The starting design is a nanobody (VHH) modelled against a bacterial Pleckstrin homology domain-containing protein from Actinomycetes.

Target sequence: MSRNKVEIQGAELVVTPQGLDKLWSFTKEIRVPLSLVRGATYDPGIVKEPKGIRALGLNTLGKKVSATYRKDHEQHYWNVTGAADVLVIELDPTFKYRRLILSVDDPTGLEQEINRQVLADRG

Starting nanobody: EVQLLESGGGEVQPGGSLRLSCAASGFTDPHGPGSWYRQAPGKQREWVSVISKPVDVWYAESVKGRFTISRDNAKNTLYLQMSSLRAEDTAVYYCVRTIRGMRTYYVFFLQYWGQGTLVTVKP

Residues are numbered sequentially along each chain, not by an antibody scheme. Nothing here is measured: the structures are predicted, and each effect comes from comparing computed interfaces.

In the nanobody's CDR3, R100 forms salt bridges with target D43 and E90, Q111 hydrogen-bonds to target E111 and N115, and F109 lies across the target strand from R38 to A40. In CDR2, S52 hydrogen-bonds to target D43, while V50 and W58 rest on target P44. P33 of CDR1 meets target T41 and D43. The framework also takes part, with Y37 bonding to target E111 and W47 lying against target Y42 and T108.

## Variant 1

What happens when the nanobody takes two CDR3 swaps, R100->K and Q111->E?

Result: The pair is predicted to be strongly deleterious. The variant cannot be placed on the target with confidence, so only the old contacts offer clues. Lysine keeps the charge of R100 but lacks the broad guanidinium group that bridges target D43 and E90. Glutamate puts a negative charge where an amide bonds to target E111. Either swap could be responsible, and the starting design stays.

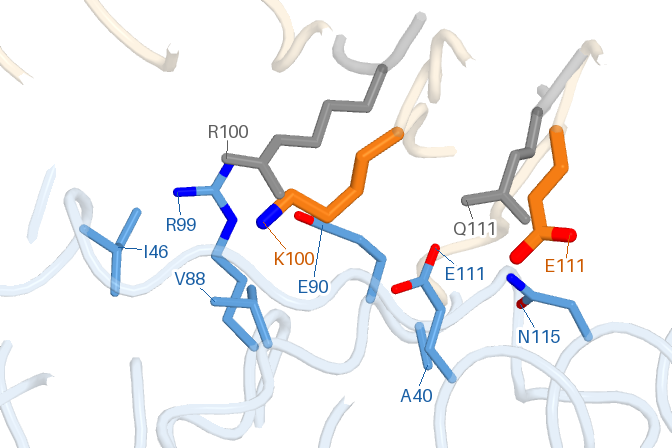
R100->K and Q111->E laid onto the earlier pose near target E90, E111 and N115, with old side chains gray, new ones orange and target residues blue. In every panel, a dashed line is a polar contact in that particular model; the description keeps to bonds found in a majority of the models.

## Variant 2

How does the starting design respond to D56->E in CDR2 with Y105->M in CDR3?

Result: Together they are predicted to be beneficial, giving the best design so far. The longer E56 keeps the salt bridge to target K48 and the contact with target G45. M105 reaches target P93, whereas the tyrosine has no steady partner. Elsewhere in CDR3, F108 gains contact with target R122, and F109 trades target R38 and G39 for L119. New nonpolar contacts may help, but neither swap can be credited alone.

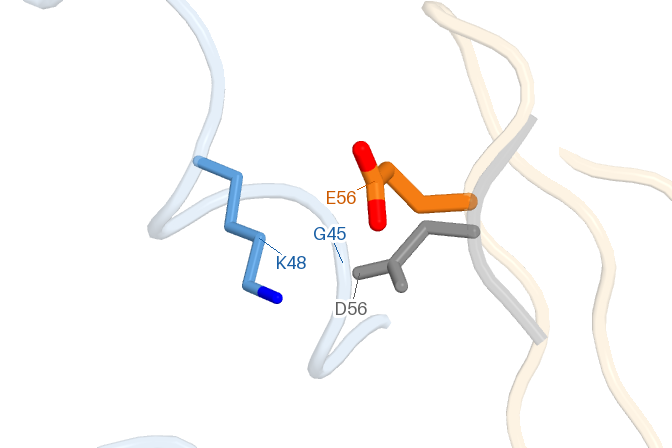
D56->E beside target G45 and K48.

## Variant 3

With E56 and M105 in place, what do S52->M in CDR2 and F108->Y in CDR3 do?

Result: The predicted effect is highly deleterious, and neither is kept. No reliable pose emerges. In the best design so far, S52 just grazes target D43 and G45, and methionine may not fit there. F108 lies against target R122 and bonds to it through the backbone; the effect of adding a hydroxyl to its ring cannot be separated out.

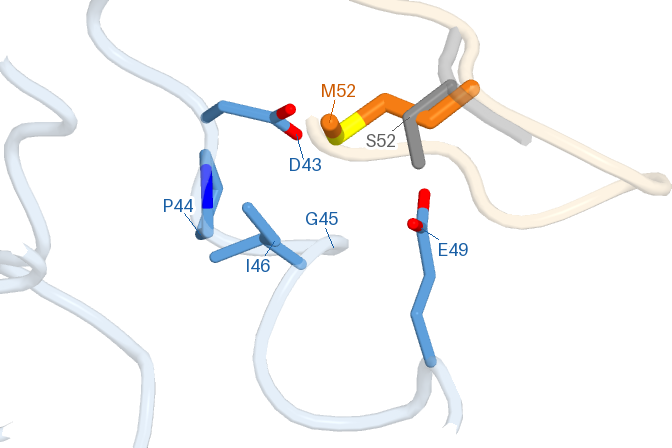
S52->M laid onto the earlier pose near target D43, P44 and G45.

## Variant 4

What does F108->Q do on its own?

Result: This swap is predicted to be beneficial and is carried forward. Q108 keeps the backbone hydrogen bond to target R122 and gives up the ring's packing against it. The contacts do not explain the gain, though a flexible polar side chain may suit the surroundings of an arginine.

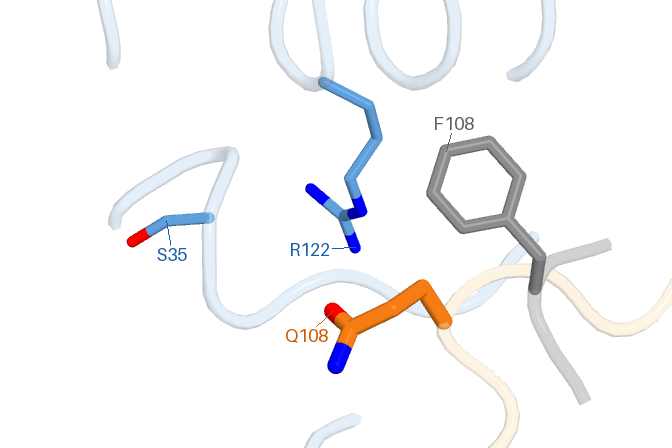
F108->Q with target S35 and R122.

## Variant 5

How does the design, now carrying Q108, fare with S52->D?

Result: Aspartate is predicted to be severely deleterious, so serine stays. The serine hydrogen-bonds to target D43 and sits against target G45. The variant has no dependable pose, but a larger, negatively charged group would probably crowd this spot and repel target D43.

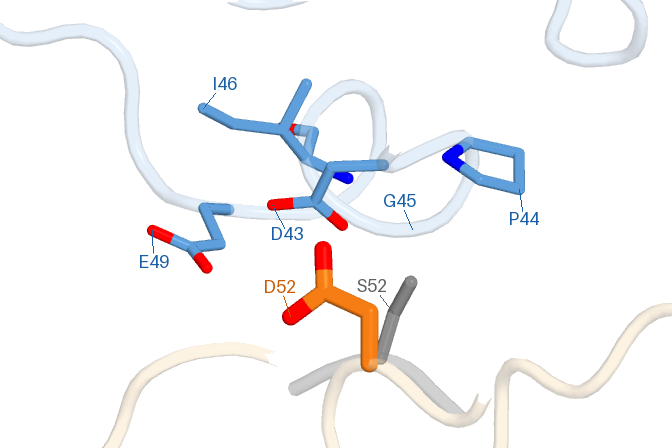
S52->D laid onto the earlier pose near target D43, G45 and E49.

## Variant 6

What follows from the adjacent CDR3 swaps Q108->M and F109->T?

Result: The combination is predicted to be deleterious and is dropped. M108 preserves the backbone bond to target R122. F109 covers target N115, V118 and L119 on a helix, whereas the small, polar T109 only brushes target L119 and R122. Lost hydrophobic packing is a plausible cause, although methionine may contribute.

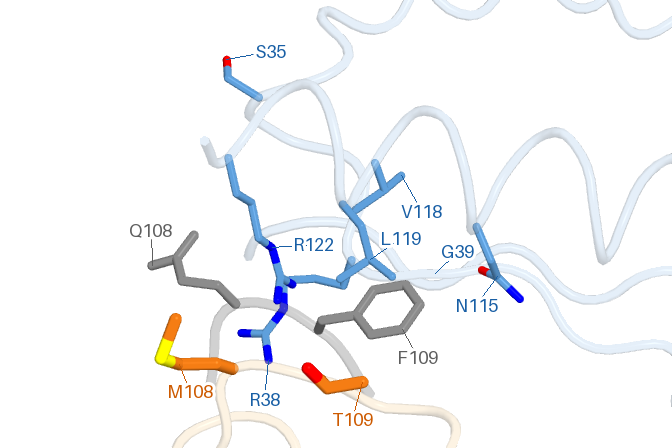
Q108->M and F109->T with target N115, V118, L119 and R122.

## Variant 7

What do R100->K and Q111->E do in a nanobody that has E56, M105 and Q108?

Result: Again the prediction is strongly deleterious, and the pair is left out. Before the swaps, R100 still bridges target D43 and E90, and Q111 still bonds to target E111 and N115. After them, the placement is uncertain. The changes accumulated elsewhere do not appear to compensate for disturbing these polar contacts.

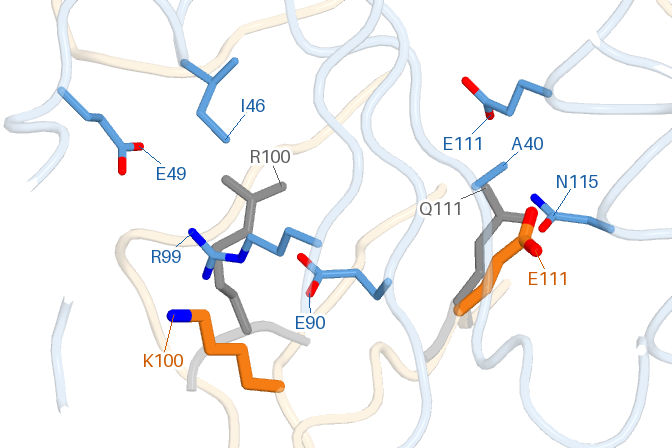
R100->K and Q111->E laid onto the earlier pose near target E90, R99, E111 and N115.

## Variant 8

What is the effect of S52->R with P54->F, both in CDR2?

Result: A large deleterious effect is predicted, and both are discarded. S52 bonds to target D43 and P54 leans on target K48, but the variant's contacts cannot be assigned reliably. Arginine might seem a good match for an aspartate, yet it may be too big here. Replacing the rigid proline could also alter the loop's shape.

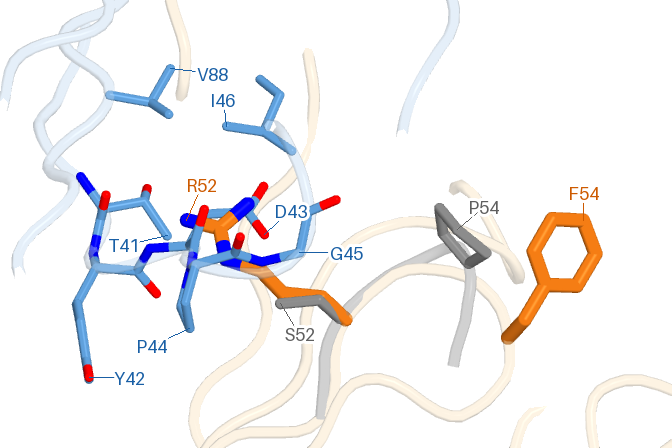
S52->R and P54->F laid onto the earlier pose along target T41 to I46.

## Variant 9

How does Q108->W compare with the best design so far?

Result: Tryptophan is predicted to be deleterious, so glutamine remains. The backbone bond to target R122 disappears, and W108 makes only glancing contact with target R38. Binder R100 gains packing against target E90, which is not enough to compensate. Since phenylalanine, glutamine and methionine all allow the backbone bond, the bulkier indole may be displacing the loop.

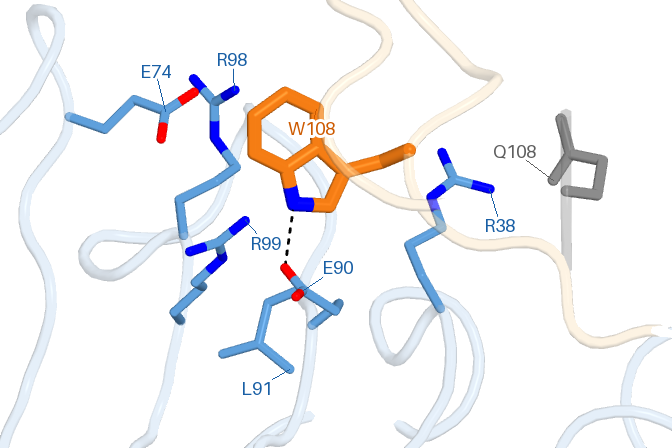
Q108->W, with the old binder laid onto the new pose, near target R38, E90 and R98.

## Variant 10

What comes of replacing two prolines, through P33->T in CDR1 and P54->N in CDR2?

Result: These swaps are predicted to be highly deleterious, and both prolines stay. P33 rests on target T41 and D43, and P54 on target K48; the variant finds no convincing pose. Proline restricts the backbone as well as offering a nonpolar ring, so either swap could cost both shape and contact.

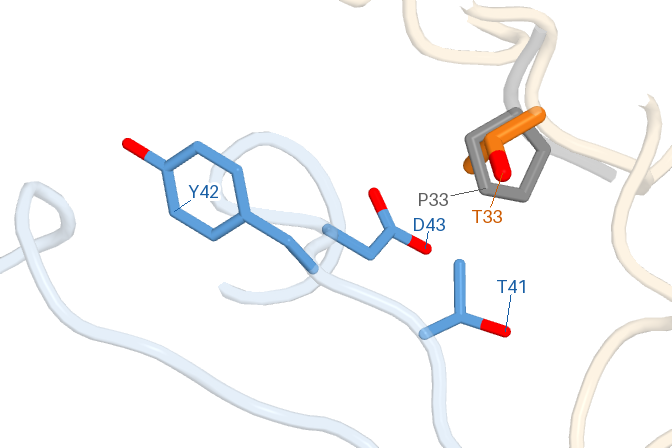
P33->T laid onto the earlier pose near target T41, Y42 and D43.

## Variant 11

What happens with S52->G in CDR2 and R100->Y in CDR3?

Result: The pair is predicted to be beneficial and joins the best design so far. R100 makes salt bridges to target D43 and E90 but sits close to the like charge of target R99. Y100 hydrogen-bonds to target D43 and settles against target T41, V88, E90 and R99. A neutral ring with a polar tip plausibly suits this patch of mixed charge.

G52 loses the serine's contacts, though it may give the loop room. Binder K53 now reaches target E49, G101 bonds to target E90, and L110 meets target G39, while binder P33, P54 and W58 shed some contact. Each swap's share in the gain is unknown.

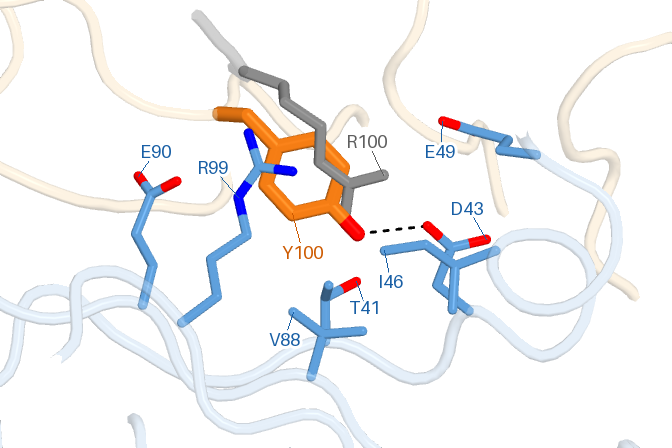
R100->Y among target T41, D43, V88, E90 and R99.

## Variant 12

Starting from the design with G52 and Y100, what do Y100->K and L110->T do in CDR3?

Result: They are predicted to be severely deleterious and are not kept. The pose becomes uncertain. Lysine removes the ring and could return a positive charge to the vicinity of target R99. L110 pairs backbone to backbone with target R38 and covers target G39, A40, T41 and E90, a surface the shorter threonine may fail to span. Either loss could matter.

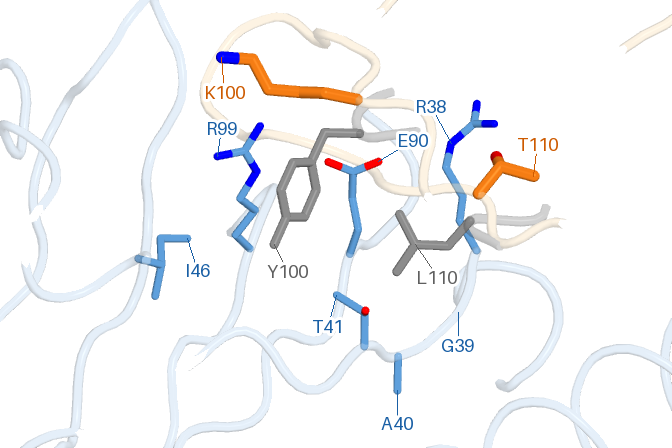
Y100->K and L110->T laid onto the earlier pose near target R38 to T41, E90 and R99.

## Variant 13

What about Y100->N alone?

Result: Asparagine is predicted to be strongly deleterious, leaving tyrosine in place. No trustworthy complex is obtained. Although neutral and able to hydrogen-bond, asparagine is probably too short to reach target D43 while covering target T41 and V88. Arginine and tyrosine, both accommodated here, share length and a broad, flat group.

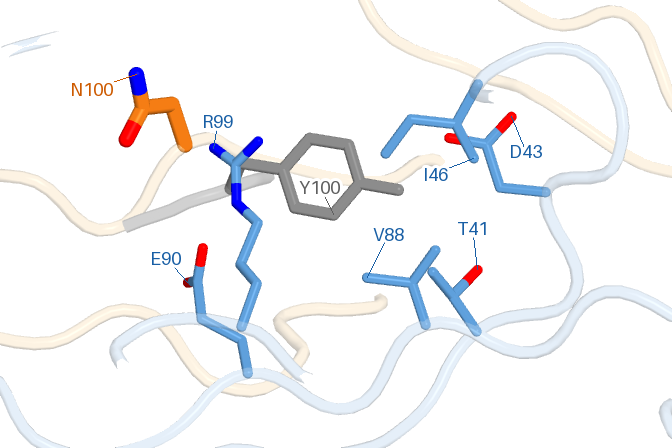
Y100->N laid onto the earlier pose near target T41, D43, V88 and E90.

## Variant 14

How does Q111->S in CDR3 affect the design?

Result: The swap has a large deleterious effect in the prediction and is rejected. Q111 hydrogen-bonds to target T41, E111 and N115, linking a strand and a helix. S111 only skims target A40 and T41. Serine is polar too, but seems to lack the reach of glutamine, whose amide can donate and accept bonds across the gap.

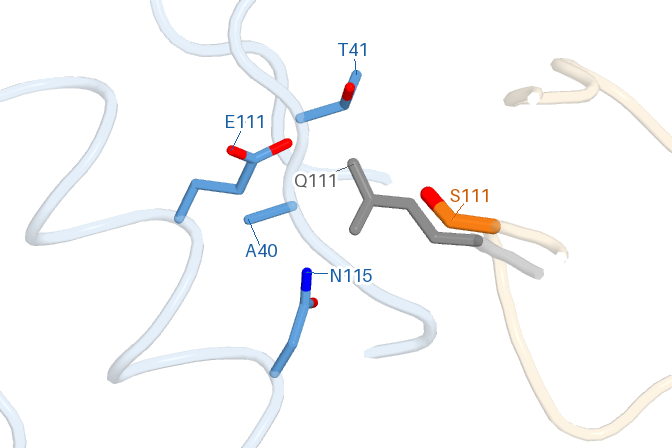
Q111->S with target A40, T41, E111 and N115.

## Variant 15

What is the outcome of V50->F in CDR2 with I99->T in CDR3?

Result: This variant is predicted to be highly deleterious and is set aside. Its position on the target is unresolved. V50 already touches target Y42 and P44, so a phenyl ring may overfill the space. I99 has only slight contact with target E90, but could support the loop's shape, so the blame cannot be assigned.

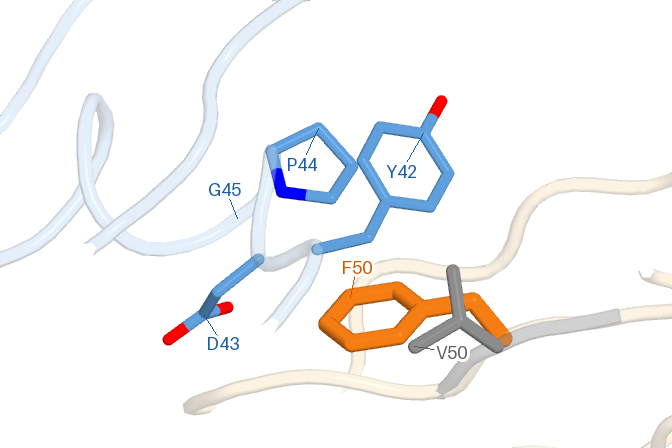
V50->F laid onto the earlier pose near target Y42 and P44.

## Variant 16

What does G101->N do in CDR3?

Result: It is predicted to be strongly deleterious, and glycine stays. The backbone of G101 hydrogen-bonds to target E90, whereas N101 holds no steady contact. The loop may need glycine's small size or unusual backbone angles to make that approach.

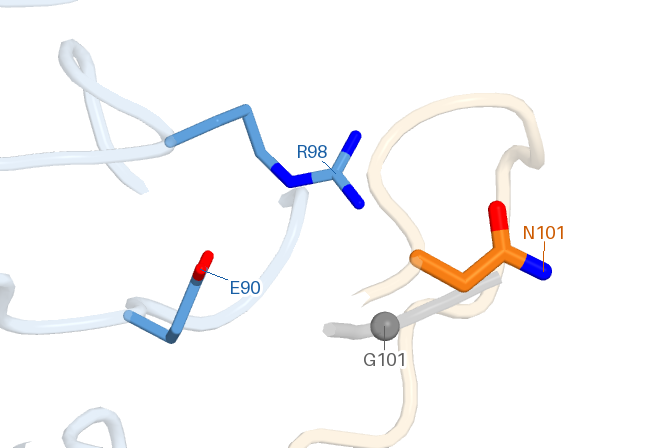
G101->N with target E90 and R98.

## The overall best design

Variant 11 is the best of the series, with a predicted interface far better than that of the start. It carries S52->G, D56->E, R100->Y, Y105->M and F108->Q.

Final nanobody: EVQLLESGGGEVQPGGSLRLSCAASGFTDPHGPGSWYRQAPGKQREWVSVIGKPVEVWYAESVKGRFTISRDNAKNTLYLQMSSLRAEDTAVYYCVRTIYGMRTMYVQFLQYWGQGTLVTVKP

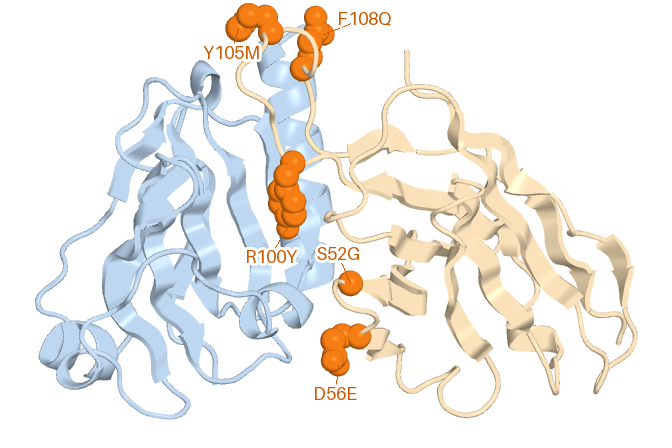
The whole final complex, with the target pale blue, the binder pale orange and the side chains that differ from the start as orange spheres.

## What this target wants

The predictions favor a CDR3 that covers the target's strands and the adjoining helix. Single swaps give the clearest evidence, pointing to a long, flat, hydrogen-bonding side chain such as tyrosine at binder position 100, glycine at 101, and glutamine at 111 to reach target T41, E111 and N115. At binder position 108, glutamine is preferred to phenylalanine or tryptophan.

Paired swaps suggest, less firmly, keeping the binder's hydrophobic F109 on the helix and L110 on the strands, a compact V50, and prolines at 33 and 54. Binder position 52 does best as glycine or serine, and an acidic residue at 56 complements target K48.

The predictions disfavor bulk or charge at binder position 52 and shortened side chains at 100 or 111. Lysine at 100, glutamate at 111 and threonine at 109 or 110 also look best avoided, though each appears only alongside another swap.